# Fitting a nanobody to an N-acetyltransferase

The starting design is a nanobody of 120 residues, modelled with its CDR2 and CDR3 loops lying against the strands and neighbouring loops of an N-acetyltransferase from Streptosporangiales.

Target sequence: MELSVVDVPERSRYEVSADGTVIGFSAYHLIAEGVLALPHVEVESSFEGKGVASELMRRSLDQVRERGLKVVPICPFAQAFLERNPDYADLVHAG

Starting nanobody: ELQLVESGGGLVQAGGSLTVSCAASGDTSNIFGMGWSRQAPGKERELVAEIYKNGYILYADTVKGRFTISRDNAKNTLYLQMNSLKPEDTAMYYCAALVMTPDPVFEYHWGQGTQVTVSG

A model of the two together, with the target as the first chain:
Amino acid sequence: MELSVVDVPERSRYEVSADGTVIGFSAYHLIAEGVLALPHVEVESSFEGKGVASELMRRSLDQVRERGLKVVPICPFAQAFLERNPDYADLVHAG
Amino acid sequence: ELQLVESGGGLVQAGGSLTVSCAASGDTSNIFGMGWSRQAPGKERELVAEIYKNGYILYADTVKGRFTISRDNAKNTLYLQMNSLKPEDTAMYYCAALVMTPDPVFEYHWGQGTQVTVSG
Repeated sequence: MELSVVDVPERSRYEVSADGTVIGFSAYHLIAEGVLALPHVEVESSFEGKGVASELMRRSLDQVRERGLKVVPICPFAQAFLERNPDYADLVHAG
Repeated sequence: ELQLVESGGGLVQAGGSLTVSCAASGDTSNIFGMGWSRQAPGKERELVAEIYKNGYILYADTVKGRFTISRDNAKNTLYLQMNSLKPEDTAMYYCAALVMTPDPVFEYHWGQGTQVTVSG
């Protein structure tokens, strides 16, 4: 199963696809210049427990870093991911 | 079908306090968060505060320590307590609901606004 993660600005979310089919997303909202809130992560139930949400978060945060943005992790999954993955801690908005 | 009605705006002296409220009615089942944004004349609308379904609260840096957002879920009513008001806080204050559509996509649904004017 080959995953891809792309930004879809018209829907304000990063989408994860498996073999060309969208199977999940991480929503975002711009809340200040250069700062995105992350309110919700969702993966189709048939793909749960396969590391899809973690890969979605990792690749979306890599793109956030490339664009010079910061994040505020609202949803519990995003909060836990950032606590477990200190390599991304620099992206958390110091508020 | 979702309707947001703000109230409680008015004229207040600098250093004073004011509470604005927002009543939500209609289809409230898909609200993920509610918040306040404001727009002063000639400026862009800016986020003031937001409270999410999971209880997380976010404030703009410009209002931290002075404003408090809260929600009464039984009444579907959002509140913003504004203390230590400054003339810079003068703006139209809009209630907003972050709603998940059937697609799904998150989008804001806006109220009509309530004017807050801080003099002095």

Numbering runs sequentially along each chain, not by an antibody scheme. CDR2 covers a hydrophobic patch made of target I31, V72 and I74. CDR3 reaches across target F25 and A27 and the more polar R11, R13, H29 and H40.

Computation, not experiment, supplies every structure here and decides whether a mutation strengthens, weakens or maintains binding. Each round mutates the parent, the best nanobody so far.

## CDR2 and the hydrophobic patch

What happens with Y52R and L58F, given that Y52 rests on target I74 and L58 on target I31? Predicted affinity falls steeply, and the parent stays. The variant cannot be placed reliably, so its contacts are unknown. A charge beside a nonpolar patch could be costly, as could a rigid ring in leucine's place, but the effects cannot be separated.

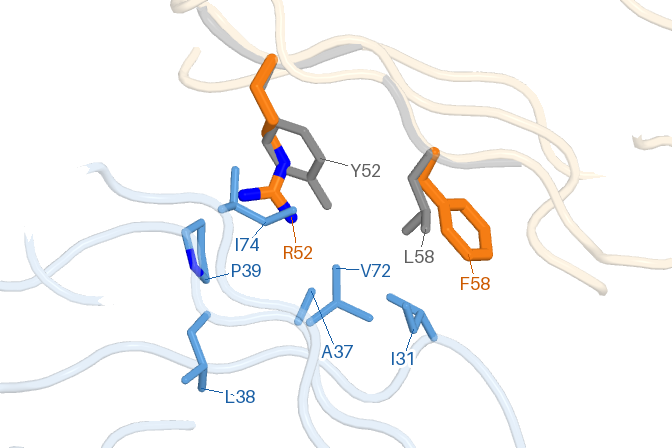
Y52R and L58F overlaid on the parent's pose near target I31, P39 and I74, with old side chains gray, new ones orange and target residues blue. These views use one predicted model apiece and draw its polar contacts as dashes; the text counts only contacts that most of the models share.

How about L58G with P104Y, where L58 covers target I31, and P104 touches target F25 while its backbone hydrogen-bonds to target R13? The pair is predicted to be very harmful, and no dependable pose emerges. Glycine removes a hydrophobic side chain and replacing proline frees the backbone, so both loops may loosen.

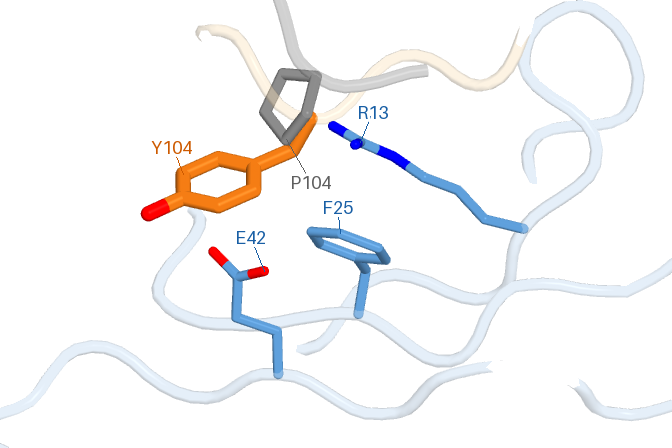
P104Y overlaid on the parent's pose beside target R13, F25 and E42.

## CDR3 along the strands

V105 leans on target R11, so what does the extra carbon of V105I do? It is predicted to be harmless but brings no gain, and valine stays. Isoleucine meets the same arginine, which suggests that the added carbon finds little more to cover.

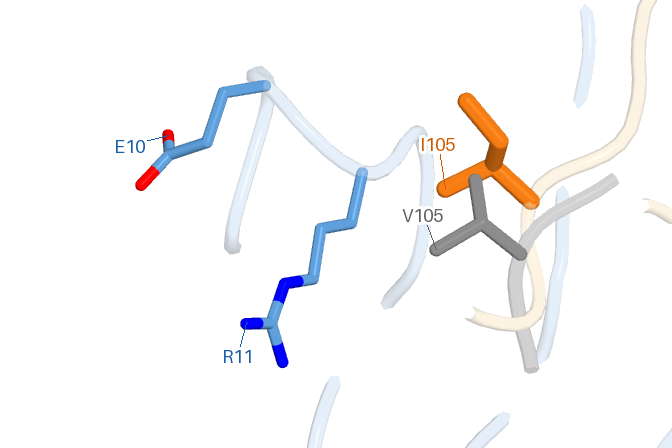
V105I next to target E10 and R11.

And what about F106Y, which adds a hydroxyl to the ring lying on target A27 and H40? This is predicted to impair binding. The pose becomes uncertain, leaving no contacts to explain the loss. Perhaps the hydroxyl has too little room, or gives up water without finding a partner.

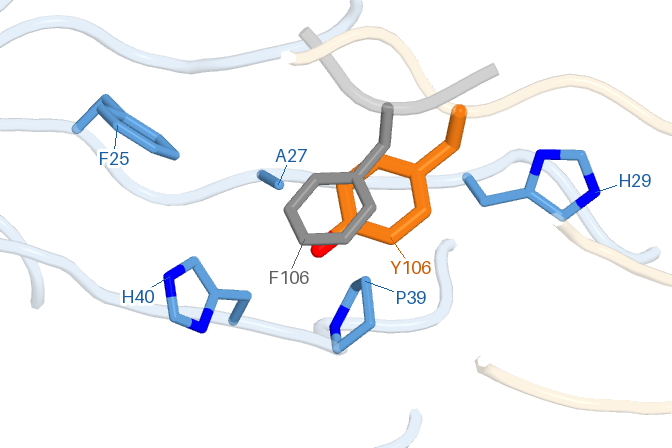
F106Y among target A27, H29, P39 and H40.

Y108 only grazes target H29. How does a slimmer side chain fare in Y108Q? Predicted affinity rises, and this variant becomes the parent. Q108 settles against target H29, and the nanobody's E50 gains a hydrogen bond to that histidine. Flexible, polar glutamine may suit this spot better than a large ring, and part of the benefit may come indirectly through E50.

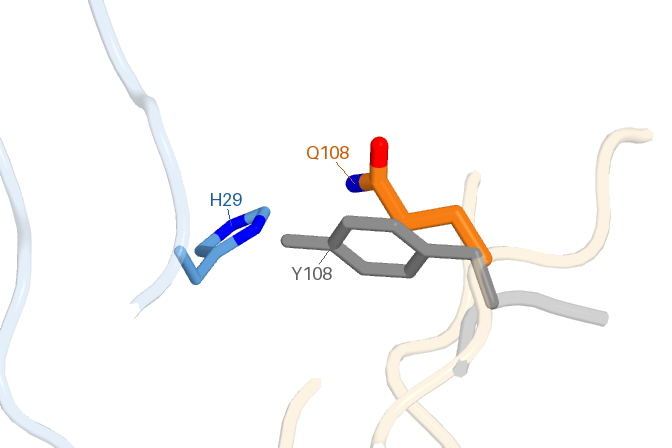
Y108Q beside target H29.

## Across the hydrophobic patch and the strands

What follows from Y56V, L58I and P104K together? In the parent, Y56 covers target V72 and I74, L58 meets target I31, and P104 contacts target R13 and F25. The set is predicted to improve binding, and all three mutations are carried forward.

V56 keeps only target I74, while I58 stays on target I31. K104 preserves proline's contacts and adds a salt bridge to target E42. That charge pair is a tempting explanation, but valine and isoleucine, both branched close to the backbone, might instead steady CDR2. This round cannot assign the credit.

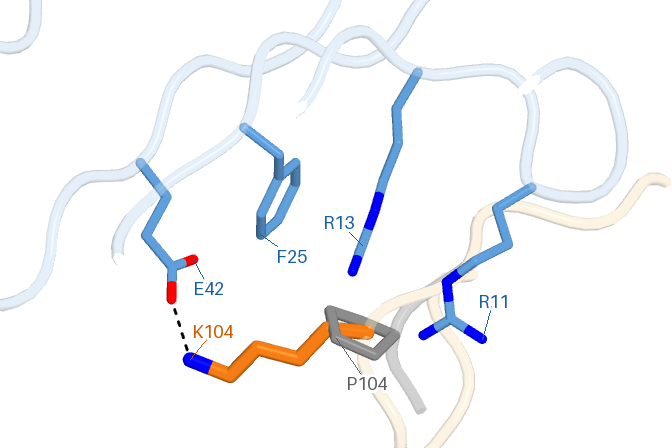
P104K with target R11, R13, F25 and E42.

Two phenylalanines touch target H40: F32 in CDR1, and F106, which also meets target A27. What if both go, through F32E and F106L? The change is predicted to be helpful and gives the next parent.

E32 makes no lasting target contact, and L106 sits on target A27 and P39. The nanobody's M100 now lies against target H40, while its L98 loses contact with target P39. Removing the rings plausibly lets the neighbouring side chains fit more comfortably, though neither mutation is tested alone.

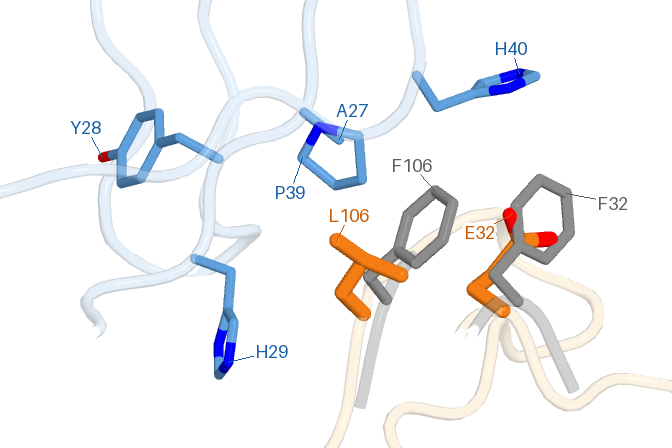
F106L and F32E near target A27, P39 and H40.

## Polar groups at the interface

Y52 lies across target P39 and I74. Does it matter if Y52F removes its hydroxyl? Predicted affinity holds about level, and the parent keeps tyrosine. Phenylalanine reaches the same residues, so the ring appears to do the work here.

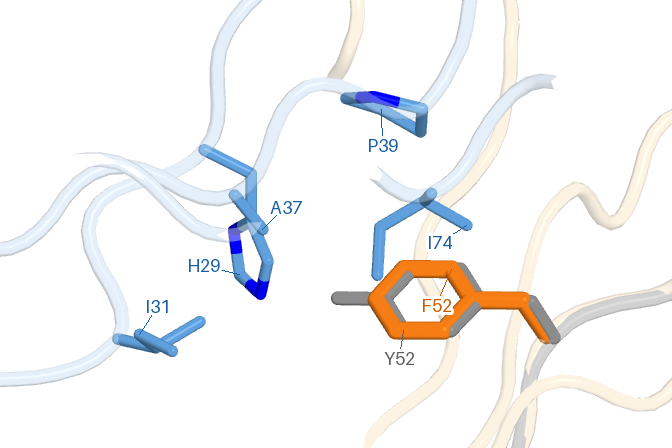
Y52F facing target I31, P39 and I74.

What should we expect from E50D, N54P and Y59T? E50 hydrogen-bonds to target H29 and N54 to the backbone of target I74, while Y59 has no consistent partner on the target. The trio is predicted to be harmful and is dropped.

D50 only brushes target H29 and I31, and P54 touches target I74 without the hydrogen bond. I58 gains contact with target V72 and Q108 bonds to target H29, apparently without making up the difference. Aspartate may be too short, and proline has no donor for the backbone, but a cost from Y59T cannot be excluded.

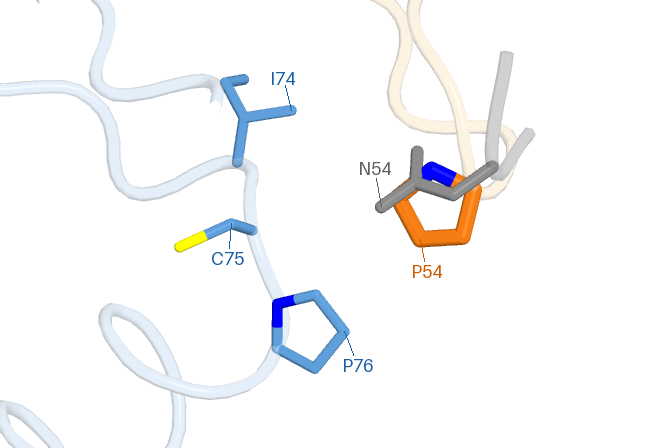
N54P beside target I74, C75 and P76.

K104 has a backbone hydrogen bond to target R13, contact with target F25 and a salt bridge to target E42. What does removing its charge with K104L do? The swap is predicted to be harmless, with no advantage, so lysine remains. Leucine loses the salt bridge and keeps the other contacts. Either the charge pair is worth little, as is common near solvent, or leucine's hydrophobic surface compensates.

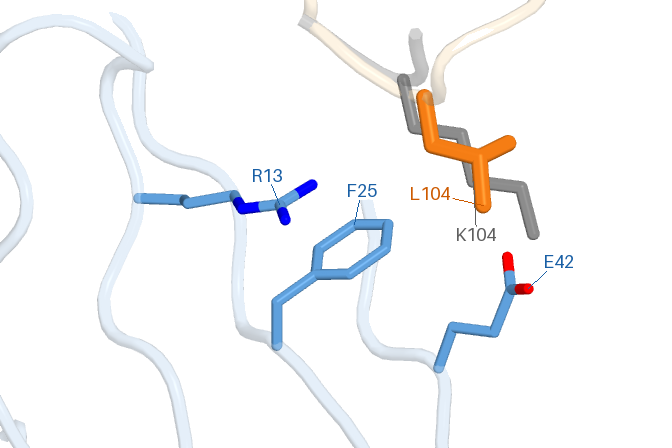
K104L against target R13, F25 and E42.

## CDR3 around the target's histidines

Now take L98M with K104H. L98 rests on target H29, and K104 engages target R13, F25 and E42, so where does this pair land? Predicted affinity falls sharply, and the parent stands. M98 still meets target H29, and H104 keeps target R13 and F25 but lacks the salt bridge. Since K104L loses that bridge without penalty, the contacts do not explain the drop.

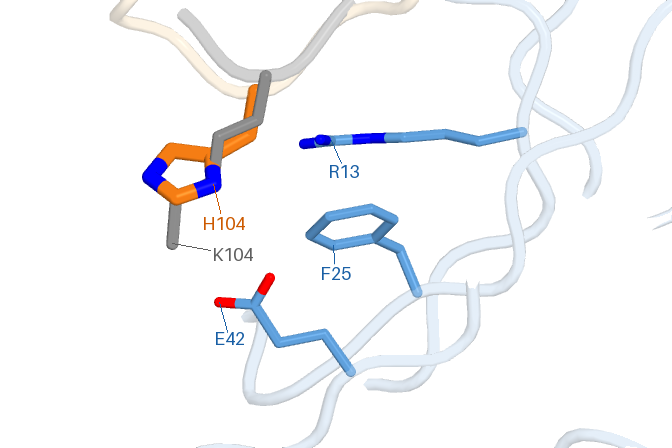
K104H near target R13, F25 and E42.

What about D103W, K104N and L106Y at once? The backbone of D103 hydrogen-bonds to target R11, K104 holds the contacts just described, and L106 lies on target A27 and P39. The combination is predicted to impair binding severely and is discarded.

W103 has no stable hold on the target, and N104 retains only the backbone bond to target R13. Y106 keeps leucine's partners and adds target H40, while Y52 bonds to target H29 and I58 reaches target I74. These additions may be outweighed by lost anchoring at target R11 and F25. Tyrosine at 106 is also suspect, given F106Y.

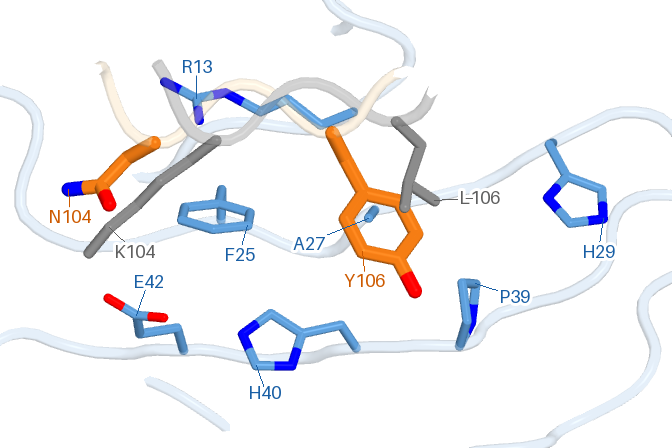
L106Y and K104N with target R13, F25, A27, P39 and H40.

## The flanks of the interface

I58 touches target I31, M100 target H40, and V105 target R11. How do I58Y, M100L and V105W change things? They are predicted to be harmful together, and none is kept. The new aromatic residues meet the same partners as before, whereas L100 scarcely reaches target H40. Methionine's longer reach may matter, or the rings may add bulk without improving the fit.

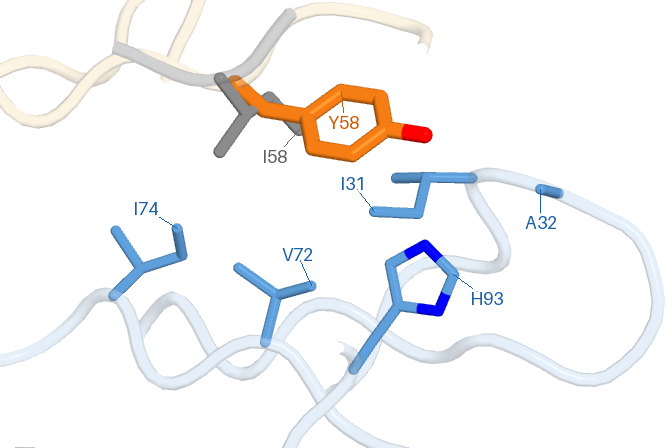
I58Y near target I31, V72 and I74.

What if N54Y and V105Y place tyrosines where N54 bonds to the backbone of target I74 and V105 leans on target R11? Predicted affinity falls, leaving the parent in place. Y54 spreads over target I74, C75 and P76, Y105 stays on target R11, and I58 picks up target V72. Yet the hydrogen bond is gone, as it is with N54P. Broader contact may be a poor substitute for that bond, although V105Y could share the blame.

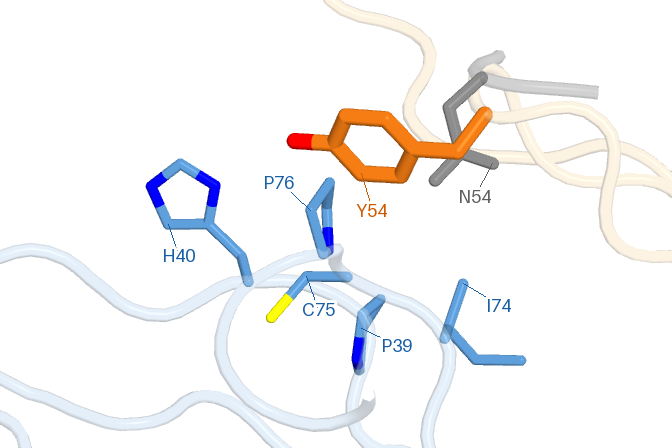
N54Y alongside target I74, C75 and P76.

## The surroundings of target H29

How does a polar amide do in place of the leucine on target H29, when L98Q comes with K104H at the site touching target R13, F25 and E42? This pair is predicted to be strongly harmful and is set aside. Q98 remains on target H29, and H104 again loses the salt bridge while keeping its other contacts. Leucine's branched, nonpolar shape may matter at 98, but K104H accompanies both L98M and L98Q and could account for both losses.

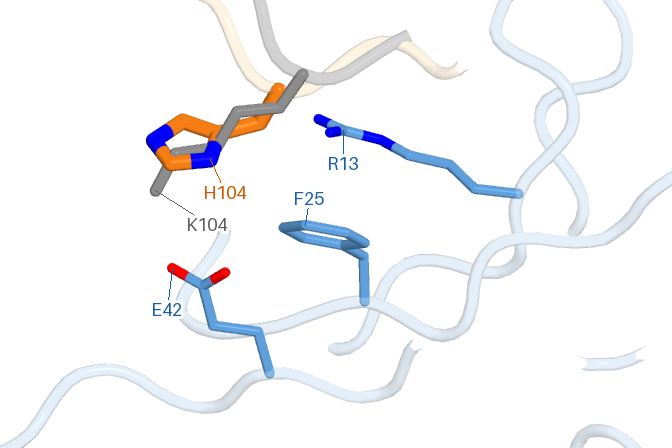
K104H shown with target R13, F25 and E42.

E50 hydrogen-bonds to target H29, and V56 sits on target I74. What comes of E50N with V56I? Predicted affinity is essentially unchanged, so the parent is retained. I56 stays on target I74, and N50 only skims target H29 and I31. Meanwhile, Y52 now touches target H29 and hydrogen-bonds to it, possibly standing in for glutamate.

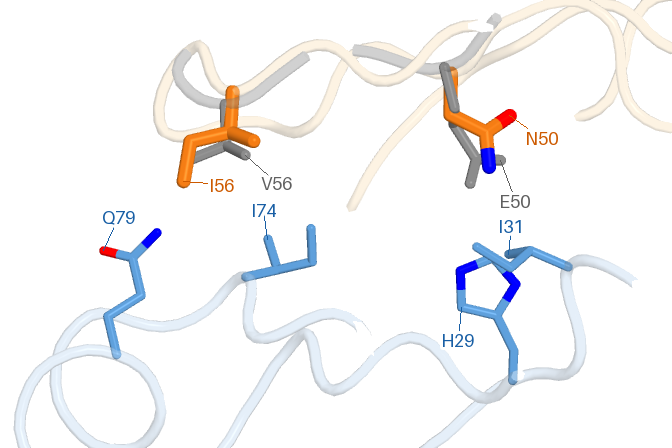
V56I and E50N around target H29, I31 and I74.

And how do L98H, K104L and L106I fare, starting from L98 on target H29, K104 on target R13, F25 and E42, and L106 on target A27 and P39? They are predicted to impair binding greatly, and the parent holds.

H98 still contacts target H29, joined by Y52. L104 keeps only target F25, losing even the backbone bond, and I106 keeps only target A27. Because K104L alone is tolerated, suspicion falls on the other mutations or on the combination, which may shift CDR3 out of place.

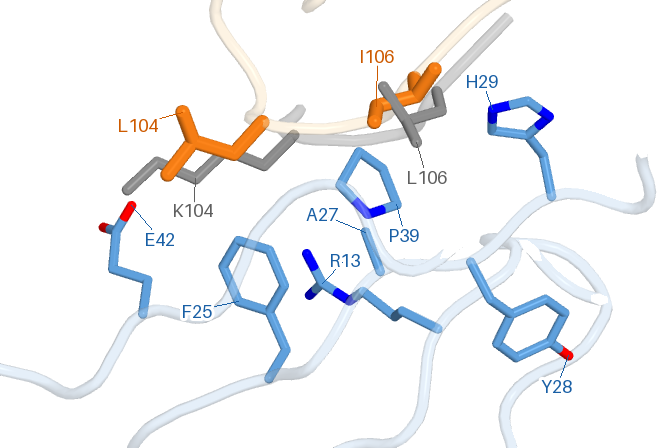
K104L and L106I with target R13, F25, A27, P39 and E42.

## The whole interface

The best design carries F32E, Y56V, L58I, P104K, F106L and Y108Q. Its modelled interface is confident, and its predicted binding is far better than that of the starting nanobody.

Its sequence: ELQLVESGGGLVQAGGSLTVSCAASGDTSNIEGMGWSRQAPGKERELVAEIYKNGVIIYADTVKGRFTISRDNAKNTLYLQMNSLKPEDTAMYYCAALVMTPDKVLEQHWGQGTQVTVSG

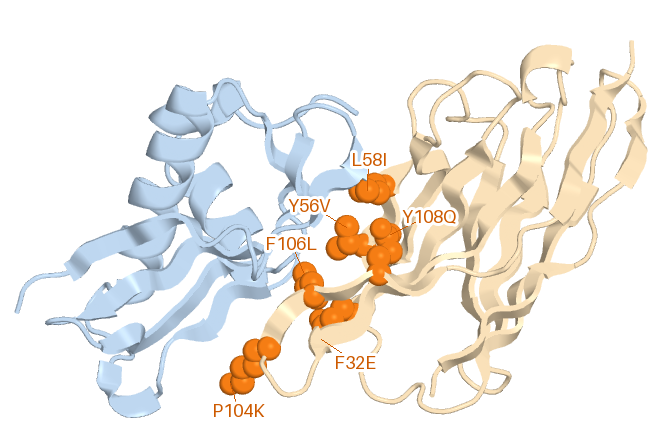
The final complex, with the target pale blue, the nanobody pale orange and side chains that differ from the start as orange spheres.

So what does this target want from a binder? Over target I31, P39 and I74, the predictions favor an aromatic ring at nanobody position 52 and branched aliphatic residues at 56 and 58. They also favor keeping N54, whose amide bonds to the target's backbone. Framework L47 on target I31 and K64 bonded to target G95 add contacts, though neither is tested.

Around target H29, the favored arrangement is leucine at 98, glutamine rather than tyrosine at 108, and a hydrogen-bond partner such as E50 or Y52. Further along CDR3, it has M100 on target H40, leucine at 106 on target A27 and P39, and backbone bonds from 103 and 104 to target R11 and R13. Lysine or leucine at 104 covers target F25, with the salt bridge apparently optional, and valine or isoleucine suffices at 105.

The predictions argue directly against tyrosine at 106. With less certainty, because the mutations come in groups, they discourage arginine at 52, glycine or aromatics at 58, large rings at 103 through 105, histidine or asparagine at 104, and replacing N54 or L98. They tend to favor compact side chains and intact backbone hydrogen bonds over added bulk.